# Antibody substitutions against a bacterial acyl-CoA thioesterase

An aspartate on a loop of the target meets arginine and tyrosine side chains from the starting antibody. Nearby lie a strand with an exposed glutamate and an arginine-rich stretch. The target is an acyl-CoA thioesterase from an Acidobacteriaceae bacterium, and the binder is an antibody Fv. Every structure and outcome here is a computer prediction, with nothing measured in a laboratory.

Target: MKARANNSPKQMPRRERFRFETRIRFIDTDASGRIHYTAMFRYFESAEIEFMRTLGISYSGGGDYAFPRVHVDCDFMLAIKHDDLVEIEVSLRKLGRSSMRLEFQTYMGDALAAKGAVVIVCMDRRTGRPLTIPEELRSKLSSALSNSEA

Starting design: VH: EVQLVESGGALVQPGRSLRLSCAASGFIFEYYRMHWVRQAPGKGLEWVSGITTQLGATGYADSVKGRFTISRDNAKNSLYLQVNSLRAEDTALYYCVKRDPYDDDDDDRDHNNSYWGQGTLVTVSS VL: DIVMTQFPLSLPVTPGEPASISCRSSQSLLNSGGNNLLDWYLQKPGQSPQLLIYLASKRASGVPDRFSGSGSGTDFTLKISRVEAEDVGVYYCMQSSKGYTFGQGTRLEIK

This is the structural model for those sequences.
């Protein structure tokens, strides 16, 4: 590849990054009318949930596993205000033994307005210790793994 | 492969209406903003209208505002432009355009590109 | 409304020589994030337009290294380091800061 790399025995399928469009609600803004900095993470979570749904992965439902978030970050490049229309792009950038890293890019029209990441760890619900991601789940996540630069 | 196929252009008299269509394939249509851009014979490019993805928010050039209506049907992978009250100056080749948002940190896919159909010709003549 | 003005409107070039096209906007295209919202397109004869440059200076996928964009704010330049026969066509700049507006086009022709 490239065109991109069609480049390894574990060739990833063609990747279109999932996109989630939403409007910034008044309740999620601060006194200046800009998005409250913590509210962006709730929008990331909404986009993440819908992304996972396209993979057949649901956060509802019982099991012996928990998936806590252990890291979140966000850089703001443009002011995001009440009633702005945004598109949040979600990509799975890393898939480790017990962890995964999702990255988020929030667009206002053509322009990048915010950029962030979330790290999720698979844990045993009973003991609180990290576990190897179950093979069924890993298979679904692997199909969505974004190619790195080649 | 991204493909955009426009249709519905015709020769019509002033004051009439047409509905332009664009059939999209090769990408997940509902993920991308779509646009109409026109080009009068022998002239430059003019943006006409755009529509966002799931919420379908719209924008229009001043020259067509109130007369043209953009819409999309994400289930049918189709973009539309209803062109009403046509005038001689609306004579143009009308392109369907897919624009990716800009992305600074990943260039190993066809992100940050623009895809255009072949156009459908609207001729407004008495 | 943002007005986009291109110079020159006609550009005859000898193959192998450099070419330069200027684009000026009536308002700054630099956003608060430090990005200039300006594209360059090429429309080859009988074809639909294709994107060459986005964000003033970044080459679109598949665009040869001989194309480069520069500039900031209101003044932008597209350069072709060595013109080839396949580069013939009309070049448009486009702003995406407030709606979309194209320049009037620059016709590049081989002498």
């Amino acid at each position: 590849m490239k065109a991109r790399a069609n480049n390894s025995p574990k060739q990833m399928p063609r990747r279109e990054r999932f996109r989630f469009e939403t409007r910034i609600r008044f309740i999620d803004t601060d006194a200046s009318g800009r998005i409250h900095y913590t509210a962006m993470f709730r929008y990331f979570e909404s986009a993440e949930i819908e992304f996972m749904r396209t993979l057949g992965i649901s956060y509802s439902g019982g099991g012996d596993y928990a998936f806590p978030r252990v890291h979140v970050d966000c850089d703001f490049m443009l002011a995001i205000k009440h009633d702005d229309l945004v598109e949040i792009e979600v990509s799975l950038r890393k898939l480790g033994r017990s962890s995964m890293r999702l990255e988020f890019q929030t667009y206002m029209g053509d322009a990048l307005a915010a950029k962030g990441a979330v790290v999720i760890v698979c844990m045993d619900r009973r003991t609180g210790r990290p576990l190897t991601i179950p093979e069924e789940l890993r298979s679904k996540l692997s199909s969505a793994l974004s190619n790195s630069e080649a | 492969e991204v493909q955009l196929v426009e249709s519905g252009g015709a020769l019509v008299q002033p004051g009439r209406s047409l509905r332009l269509s664009c059939a999209a394939s090769g990408f997940i249509f509902e993920y991308y903003r779509m646009h109409w851009v026109r080009q009068a014979p022998g002239k430059g490019l003019e943006w006409v209208s755009g529509i966002t993805t799931q919420l379908g928010a719209t924008g229009y050039a001043d020259s067509v505002k109130g007369r043209f209506t953009i819409s999309r049907d994400n289930a049918k992978n189709s973009l539309y432009l209803q062109v009403n009250s046509l005038r001689a100056e609306d004579t143009a080749l009308y392109y369907c355009v897919k624009r990716d948002p800009y992305d600074d940190d990943d260039d190993d896919r066809d992100h940050n590109n623009s895809y255009w159909g072949q156009g459908t010709l609207v001729t407004v003549s008495s | 409304d943002i007005v986009m003005t291109q110079f020159p409107l006609s550009l005859p070039v000898t193959p192998g020589e450099p070419a330069s096209i200027s684009c000026r906007s009536s308002q700054s295209l630099l956003n608060s994030g430090g990005n200039n919202l300006l594209d360059w397109y090429l429309q080859k004869p009988g074809q639909s337009p294709q994107l060459l440059i986005y964000l003033a200076s970044k080459r679109a996928s598949g665009v040869p290294d001989r194309f480069s964009g520069s500039g900031s704010g209101t003044d932008f330049t597209l350069k072709i380091s060595r013109v080839e026969a396949e580069d013939v066509g009309v070049y448009y700049c486009m702003q995406s800061s407030k709606g979309y507006t194209f320049g009037q086009g620059t016709r590049l022709e081989i002498k």

Binder residues are marked VH or VL and numbered sequentially along each chain, not by an antibody numbering scheme. Each mutant is made from, and compared with, the best design so far.

Mutant 1. VH Phe27 in CDR-H1 grazes target Glu16. In CDR-H3, VH Tyr102 rests against target Asp110 and hydrogen-bonds to it backbone to backbone, while VH Asp103 skims target Gln105 and Tyr107. What happens to binding with VH Phe27Thr + Tyr102Glu + Asp103Asn?

Prediction: It gets weaker, and no reliable pose emerges. The new glutamate could repel target Asp110, but the three substitutions cannot be judged separately. The starting design stays.

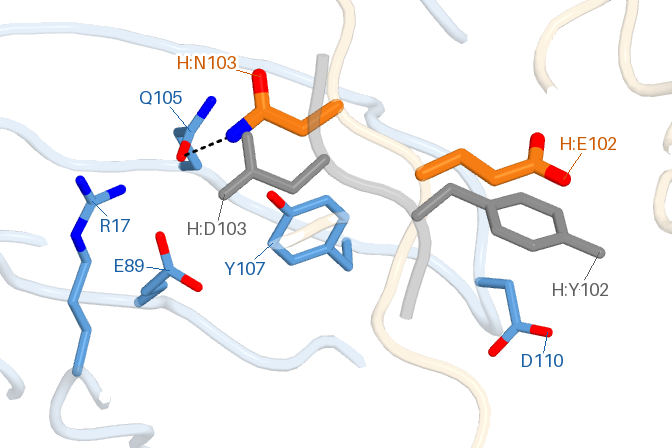
VH Tyr102Glu + Asp103Asn, with old side chains in gray, new ones in orange, and target Arg17, Glu89, Gln105, Tyr107 and Asp110 in blue. Throughout, dashed lines are the polar contacts of just the one model drawn; the discussion ignores those that don't recur across predictions.

Mutant 2. VL Ser32 in CDR-L1 lightly touches target Met77 and Leu78. Is VL Ser32Glu expected to strengthen or weaken binding?

Prediction: It strengthens binding, and the substitution is kept. The glutamate lies against target Leu78 and Ala79 and hydrogen-bonds to the Ala79 backbone, probably because it reaches farther than serine. Elsewhere, VH Asp104 gains a salt bridge with target Lys115.

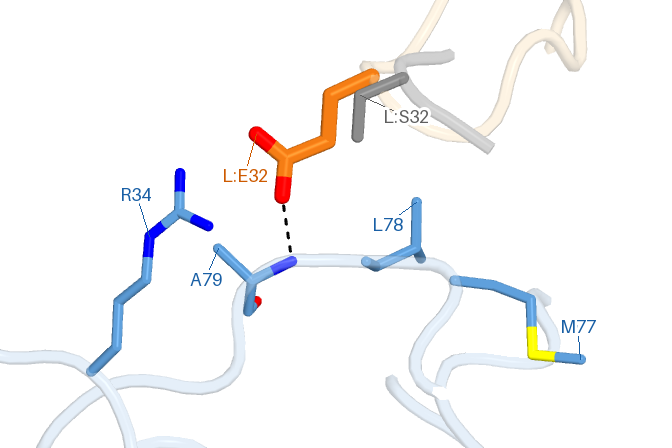
VL Ser32Glu with target Arg34, Met77, Leu78 and Ala79.

Mutant 3. VH Leu55 in CDR-H2 covers target Glu21 and Thr22 and makes a backbone hydrogen bond with Glu21. In CDR-H3, VH Asp100 brushes target Asp110, and VH Asp108 forms a salt bridge with target Arg14. Is VH Leu55Ala + Asp100His + Asp108Gly better, worse or the same for predicted binding?

Prediction: Worse, so it is dropped. The histidine hydrogen-bonds to target Glu89, but the alanine hardly reaches Glu21 and the glycine makes no lasting contact. The binder shifts, and VH Tyr31, Tyr32 and Gln54 lose contacts with target Arg19. These losses plausibly outweigh the new bonds, though no single substitution can be blamed.

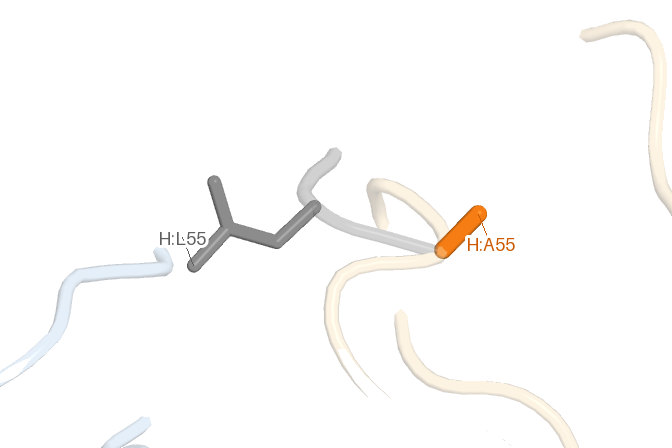
VH Leu55Ala, with the old binder laid onto the new pose and no target residue near enough to draw.

Mutant 4. VH Tyr31 in CDR-H1 lies across target Arg17, Phe18 and Arg19. Does VH Tyr31Phe make the modelled association less stable?

Prediction: Yes, it becomes less stable, and tyrosine stays. Phenylalanine keeps Arg17 and Phe18 but loses Arg19, and the pose moves. Although new polar contacts form elsewhere, the result suggests that the tyrosine hydroxyl helps seat the ring on this arginine-rich patch.

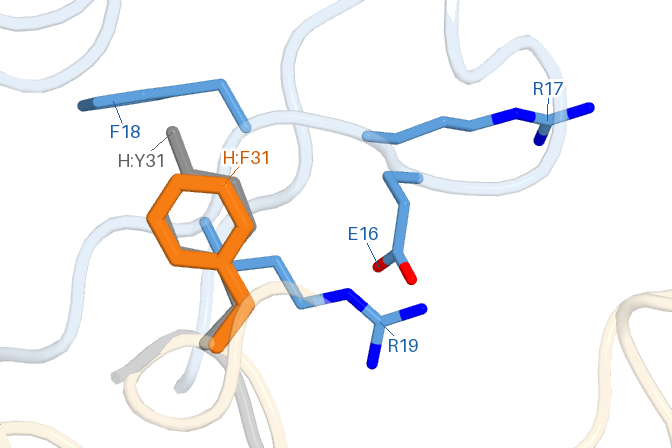
VH Tyr31Phe with target Glu16, Arg17, Phe18 and Arg19.

Mutant 5. VL Tyr100 in CDR-L3 only just touches target Asp110 in the best design so far. Is VL Tyr100Gly worth making?

Prediction: Probably not; binding falls sharply, and the complex cannot be placed with confidence. So light a contact hardly explains this. The tyrosine hydrogen-bonds to target Asp110 in the starting model and may also support neighbouring loops, neither of which a glycine could do in its place. Tyrosine stays.

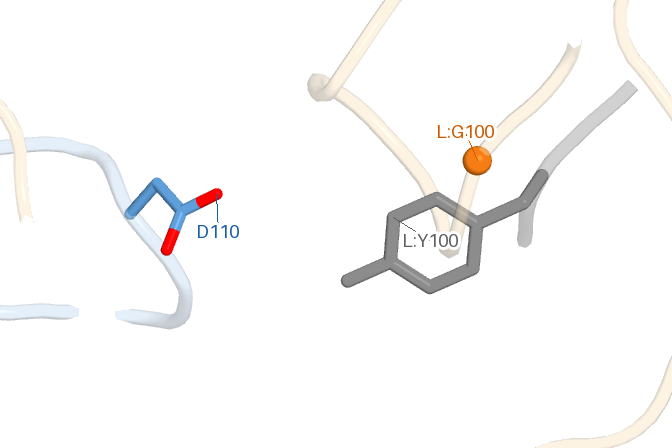
VL Tyr100Gly with target Asp110.

Mutant 6. VH Tyr102 meets target Asp110 through both packing and a backbone hydrogen bond. How does VH Tyr102Asn alter the modelled interaction?

Prediction: It leaves the interaction about as strong, and is not adopted. Asparagine keeps that bond and adds a backbone hydrogen bond with target Tyr107. Other CDR-H3 contacts rearrange, with the salt bridges from VH Arg99 and Asp104 lost. The backbone at this position seems to matter more than the ring.

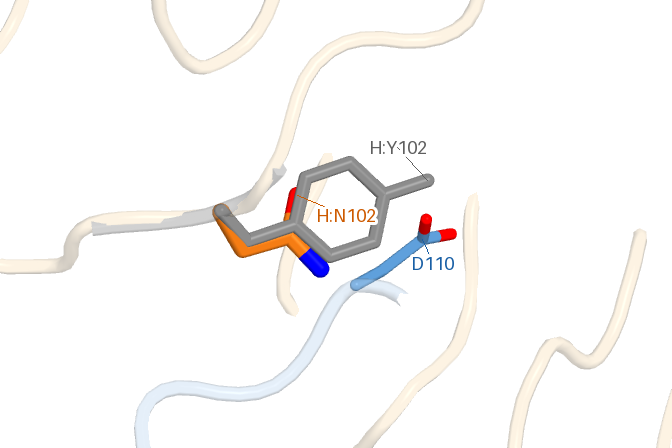
VH Tyr102Asn with target Asp110.

Mutant 7. The binder has its own Asp110, in VH CDR-H3, with no persistent target contact. What happens to binding with VH Asp110Gln?

Prediction: Very little, so aspartate stays. Glutamine finds no steady partner either, which probably explains the tolerance. The salt bridge from VH Asp104 to target Lys115 disappears at no evident cost.

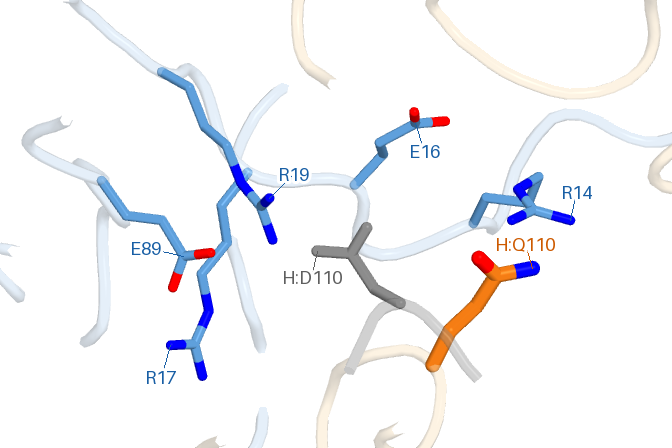
VH Asp110Gln with target Arg14, Glu16, Arg17, Arg19 and Glu89.

Mutant 8. VH Arg99 in CDR-H3 presses against target Asp110 and forms a salt bridge with it. Should VH Arg99Asn strengthen or weaken binding?

Prediction: It weakens binding greatly, leaving no dependable pose, and is discarded. Asparagine lacks both the reach and the positive charge that suit an aspartate partner. Because mutant 6 tolerates losing the salt bridge, the arginine may also help shape the loop.

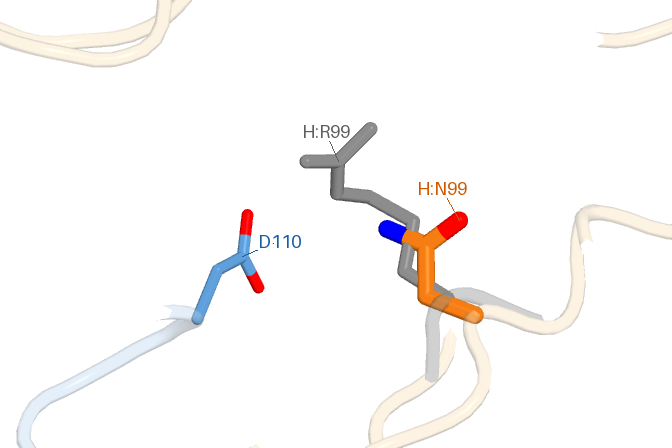
VH Arg99Asn laid onto the earlier design's pose, with target Asp110.

Mutant 9. VL Gly33 in CDR-L1 makes glancing contact with target Met77 and Leu78. Is VL Gly33Pro better, worse or the same for computed binding?

Prediction: Much worse, so it is set aside. Proline settles against Met77 and VH gains contacts elsewhere, so the contacts do not explain the drop. Proline's constrained backbone may suit this loop poorly.

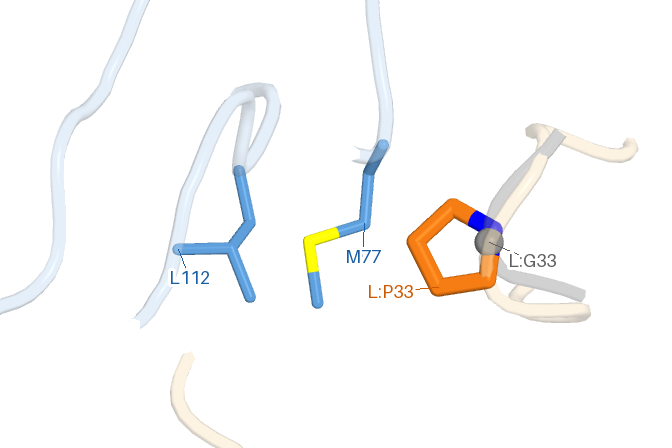
VL Gly33Pro, with the old binder laid onto the new pose, beside target Met77 and Leu112.

Mutant 10. VH Arg99 is still paired with target Asp110. Does VH Arg99Glu destabilize the modelled association?

Prediction: Yes, severely, and no trustworthy pose is found. Glutamate would set one negative charge against another. Since neutral asparagine also fares badly, losing the arginine is probably the main problem. Arginine stays.

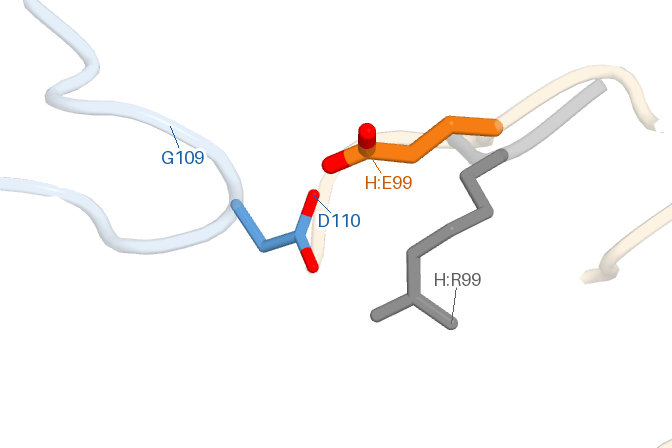
VH Arg99Glu laid onto the earlier design's pose, with target Gly109 and Asp110.

Mutant 11. VH His111 in CDR-H3 sits at the fringe of target Arg19 and Tyr107. Is VH His111Met worth making?

Prediction: Probably, yes; binding improves, and methionine is carried forward. It lies against target Arg14, where a flexible nonpolar side chain may suit the arginine's hydrocarbon stem. The gain comes despite loss of the salt bridge between VH Asp104 and target Lys115.

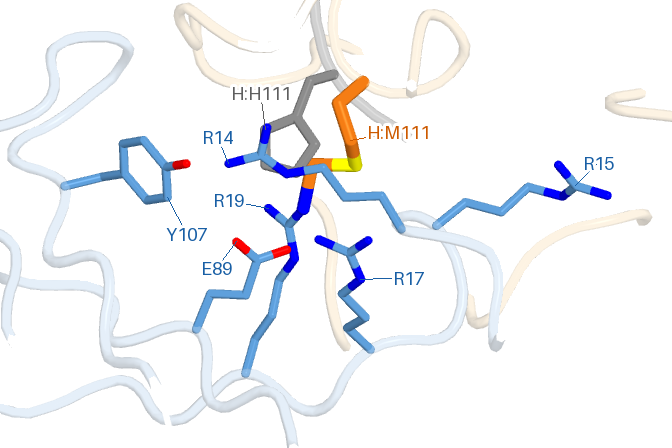
VH His111Met with target Arg14, Arg15, Arg17, Arg19, Glu89 and Tyr107.

Mutant 12. VH Gly26 in CDR-H1 grazes target Arg15. In CDR-H2, VH Gln54 hydrogen-bonds to the backbone of target Arg19, VH Leu55 covers target Glu21 and Thr22, and both make backbone hydrogen bonds with Glu21. How does VH Gly26Asn + Gln54Asn + Leu55Gln alter the computed interaction?

Prediction: The interaction is greatly diminished, and the mutant is dropped. VH Asn26 has no steady contact, VH Asn54 holds Glu21 but misses Arg19, and VH Gln55 scarcely meets Glu21. The pose shifts, and VH Tyr31 leaves Arg19. As in mutant 3, a disturbed fit along this strand is a plausible cause, though neither mutant isolates it.

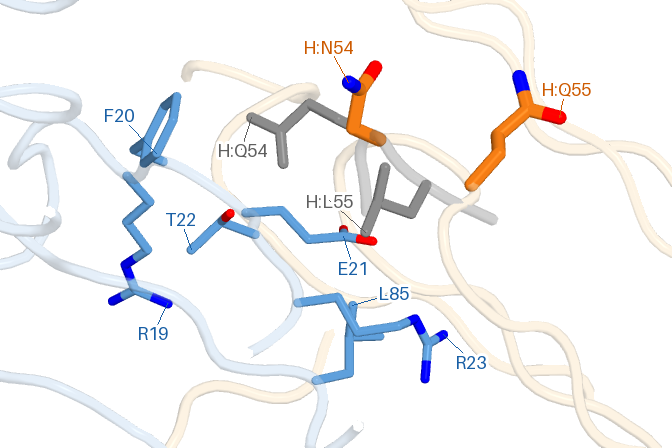
VH Gln54Asn + Leu55Gln with target Arg19, Phe20, Glu21, Thr22, Arg23 and Leu85.

Mutant 13. VH Asp100 and, in CDR-L3, VL Ser96 both brush target Asp110. VH Asp103 now lies against target Arg14 in a salt bridge. What happens to binding with VH Asp100Glu + VH Asp103Trp + VL Ser96Ala?

Prediction: It improves, and all three are kept. The glutamate forms a salt bridge with target Arg19, the tryptophan skims target Gln105 and Tyr107, and the alanine still brushes target Asp110. The longer acid's reach to a positive partner may help, but the credit cannot be divided.

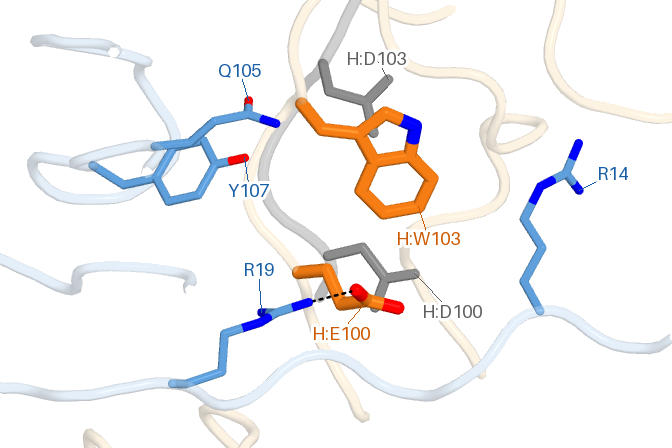
VH Asp100Glu + Asp103Trp with target Arg14, Arg19, Gln105 and Tyr107.

Mutant 14. In the best design so far, VH Met111 no longer has a steady target contact, and VL Ser97 in CDR-L3 has none either. VL Gly33 lightly touches target Met77 and Leu78. Is VH Met111Tyr + VL Gly33Ala + VL Ser97Thr expected to strengthen or weaken binding?

Prediction: It strengthens binding, and all three are kept. The tyrosine grazes target Arg15, the alanine rests on Met77, and the threonine makes no lasting contact. VH Tyr32 trades target Glu16 for hydrogen bonds with Arg19 and the Arg15 backbone. Alanine may offer proline's contact without its constraint, though its own contribution is not isolated.

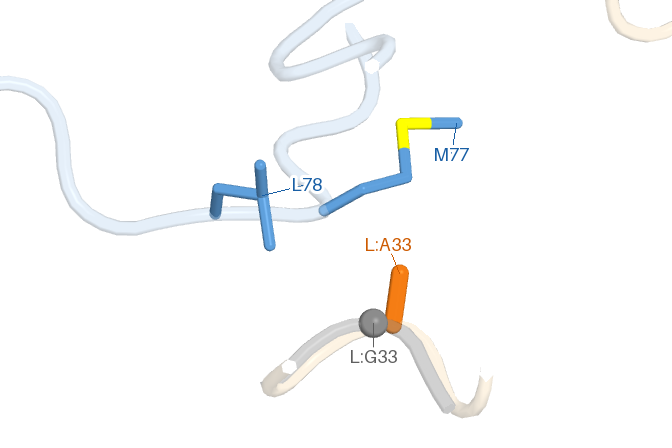
VL Gly33Ala with target Met77 and Leu78.

Mutant 14 is the best design overall, with a confidently modelled interface and far better predicted binding than the start. It carries VH Asp100Glu + Asp103Trp + His111Tyr and VL Ser32Glu + Gly33Ala + Ser96Ala + Ser97Thr.

Final design: VH: EVQLVESGGALVQPGRSLRLSCAASGFIFEYYRMHWVRQAPGKGLEWVSGITTQLGATGYADSVKGRFTISRDNAKNSLYLQVNSLRAEDTALYYCVKREPYWDDDDDRDYNNSYWGQGTLVTVSS VL: DIVMTQFPLSLPVTPGEPASISCRSSQSLLNEAGNNLLDWYLQKPGQSPQLLIYLASKRASGVPDRFSGSGSGTDFTLKISRVEAEDVGVYYCMQATKGYTFGQGTRLEIK

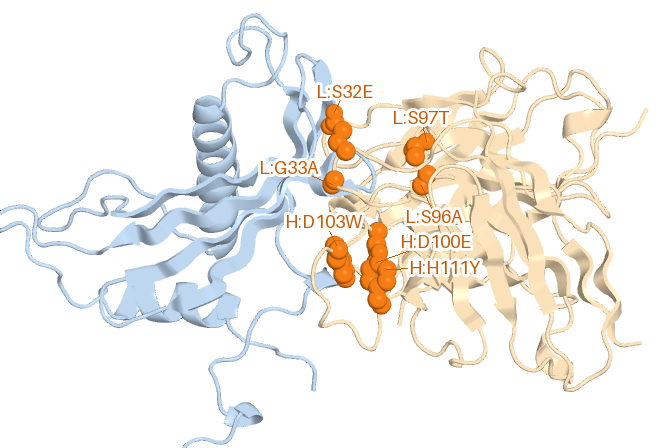
The final complex, with the target in pale blue, the binder in pale orange and side chains that differ from the start as orange spheres.

The predictions favor surrounding target Asp110 with arginine at VH 99, tyrosine at VL 100 and a backbone hydrogen bond from VH 102, where tyrosine or asparagine serves. VH Arg33, never varied, also pairs with target Asp110 and Glu87. Along target Arg17 to Thr22, they favor tyrosine at VH 31 and, on evidence from combined substitutions, glutamine and leucine at VH 54 and 55.

At target Met77 to Ala79, the models prefer glutamate at VL 32 and a small residue at VL 33. Target Arg14 and Arg15 appear to suit acidic and bulky CDR-H3 side chains: in the final model VH Glu100 pairs with Arg15, VH Asp105 pairs with Arg14, and VH Trp103 lies against both. Methionine at VH 111 helps predicted binding on its own, and tyrosine there is part of the best combination.

The predictions argue against removing the charge of VH Arg99, the ring of VL Tyr100 or the hydroxyl of VH Tyr31, and against proline at VL 33.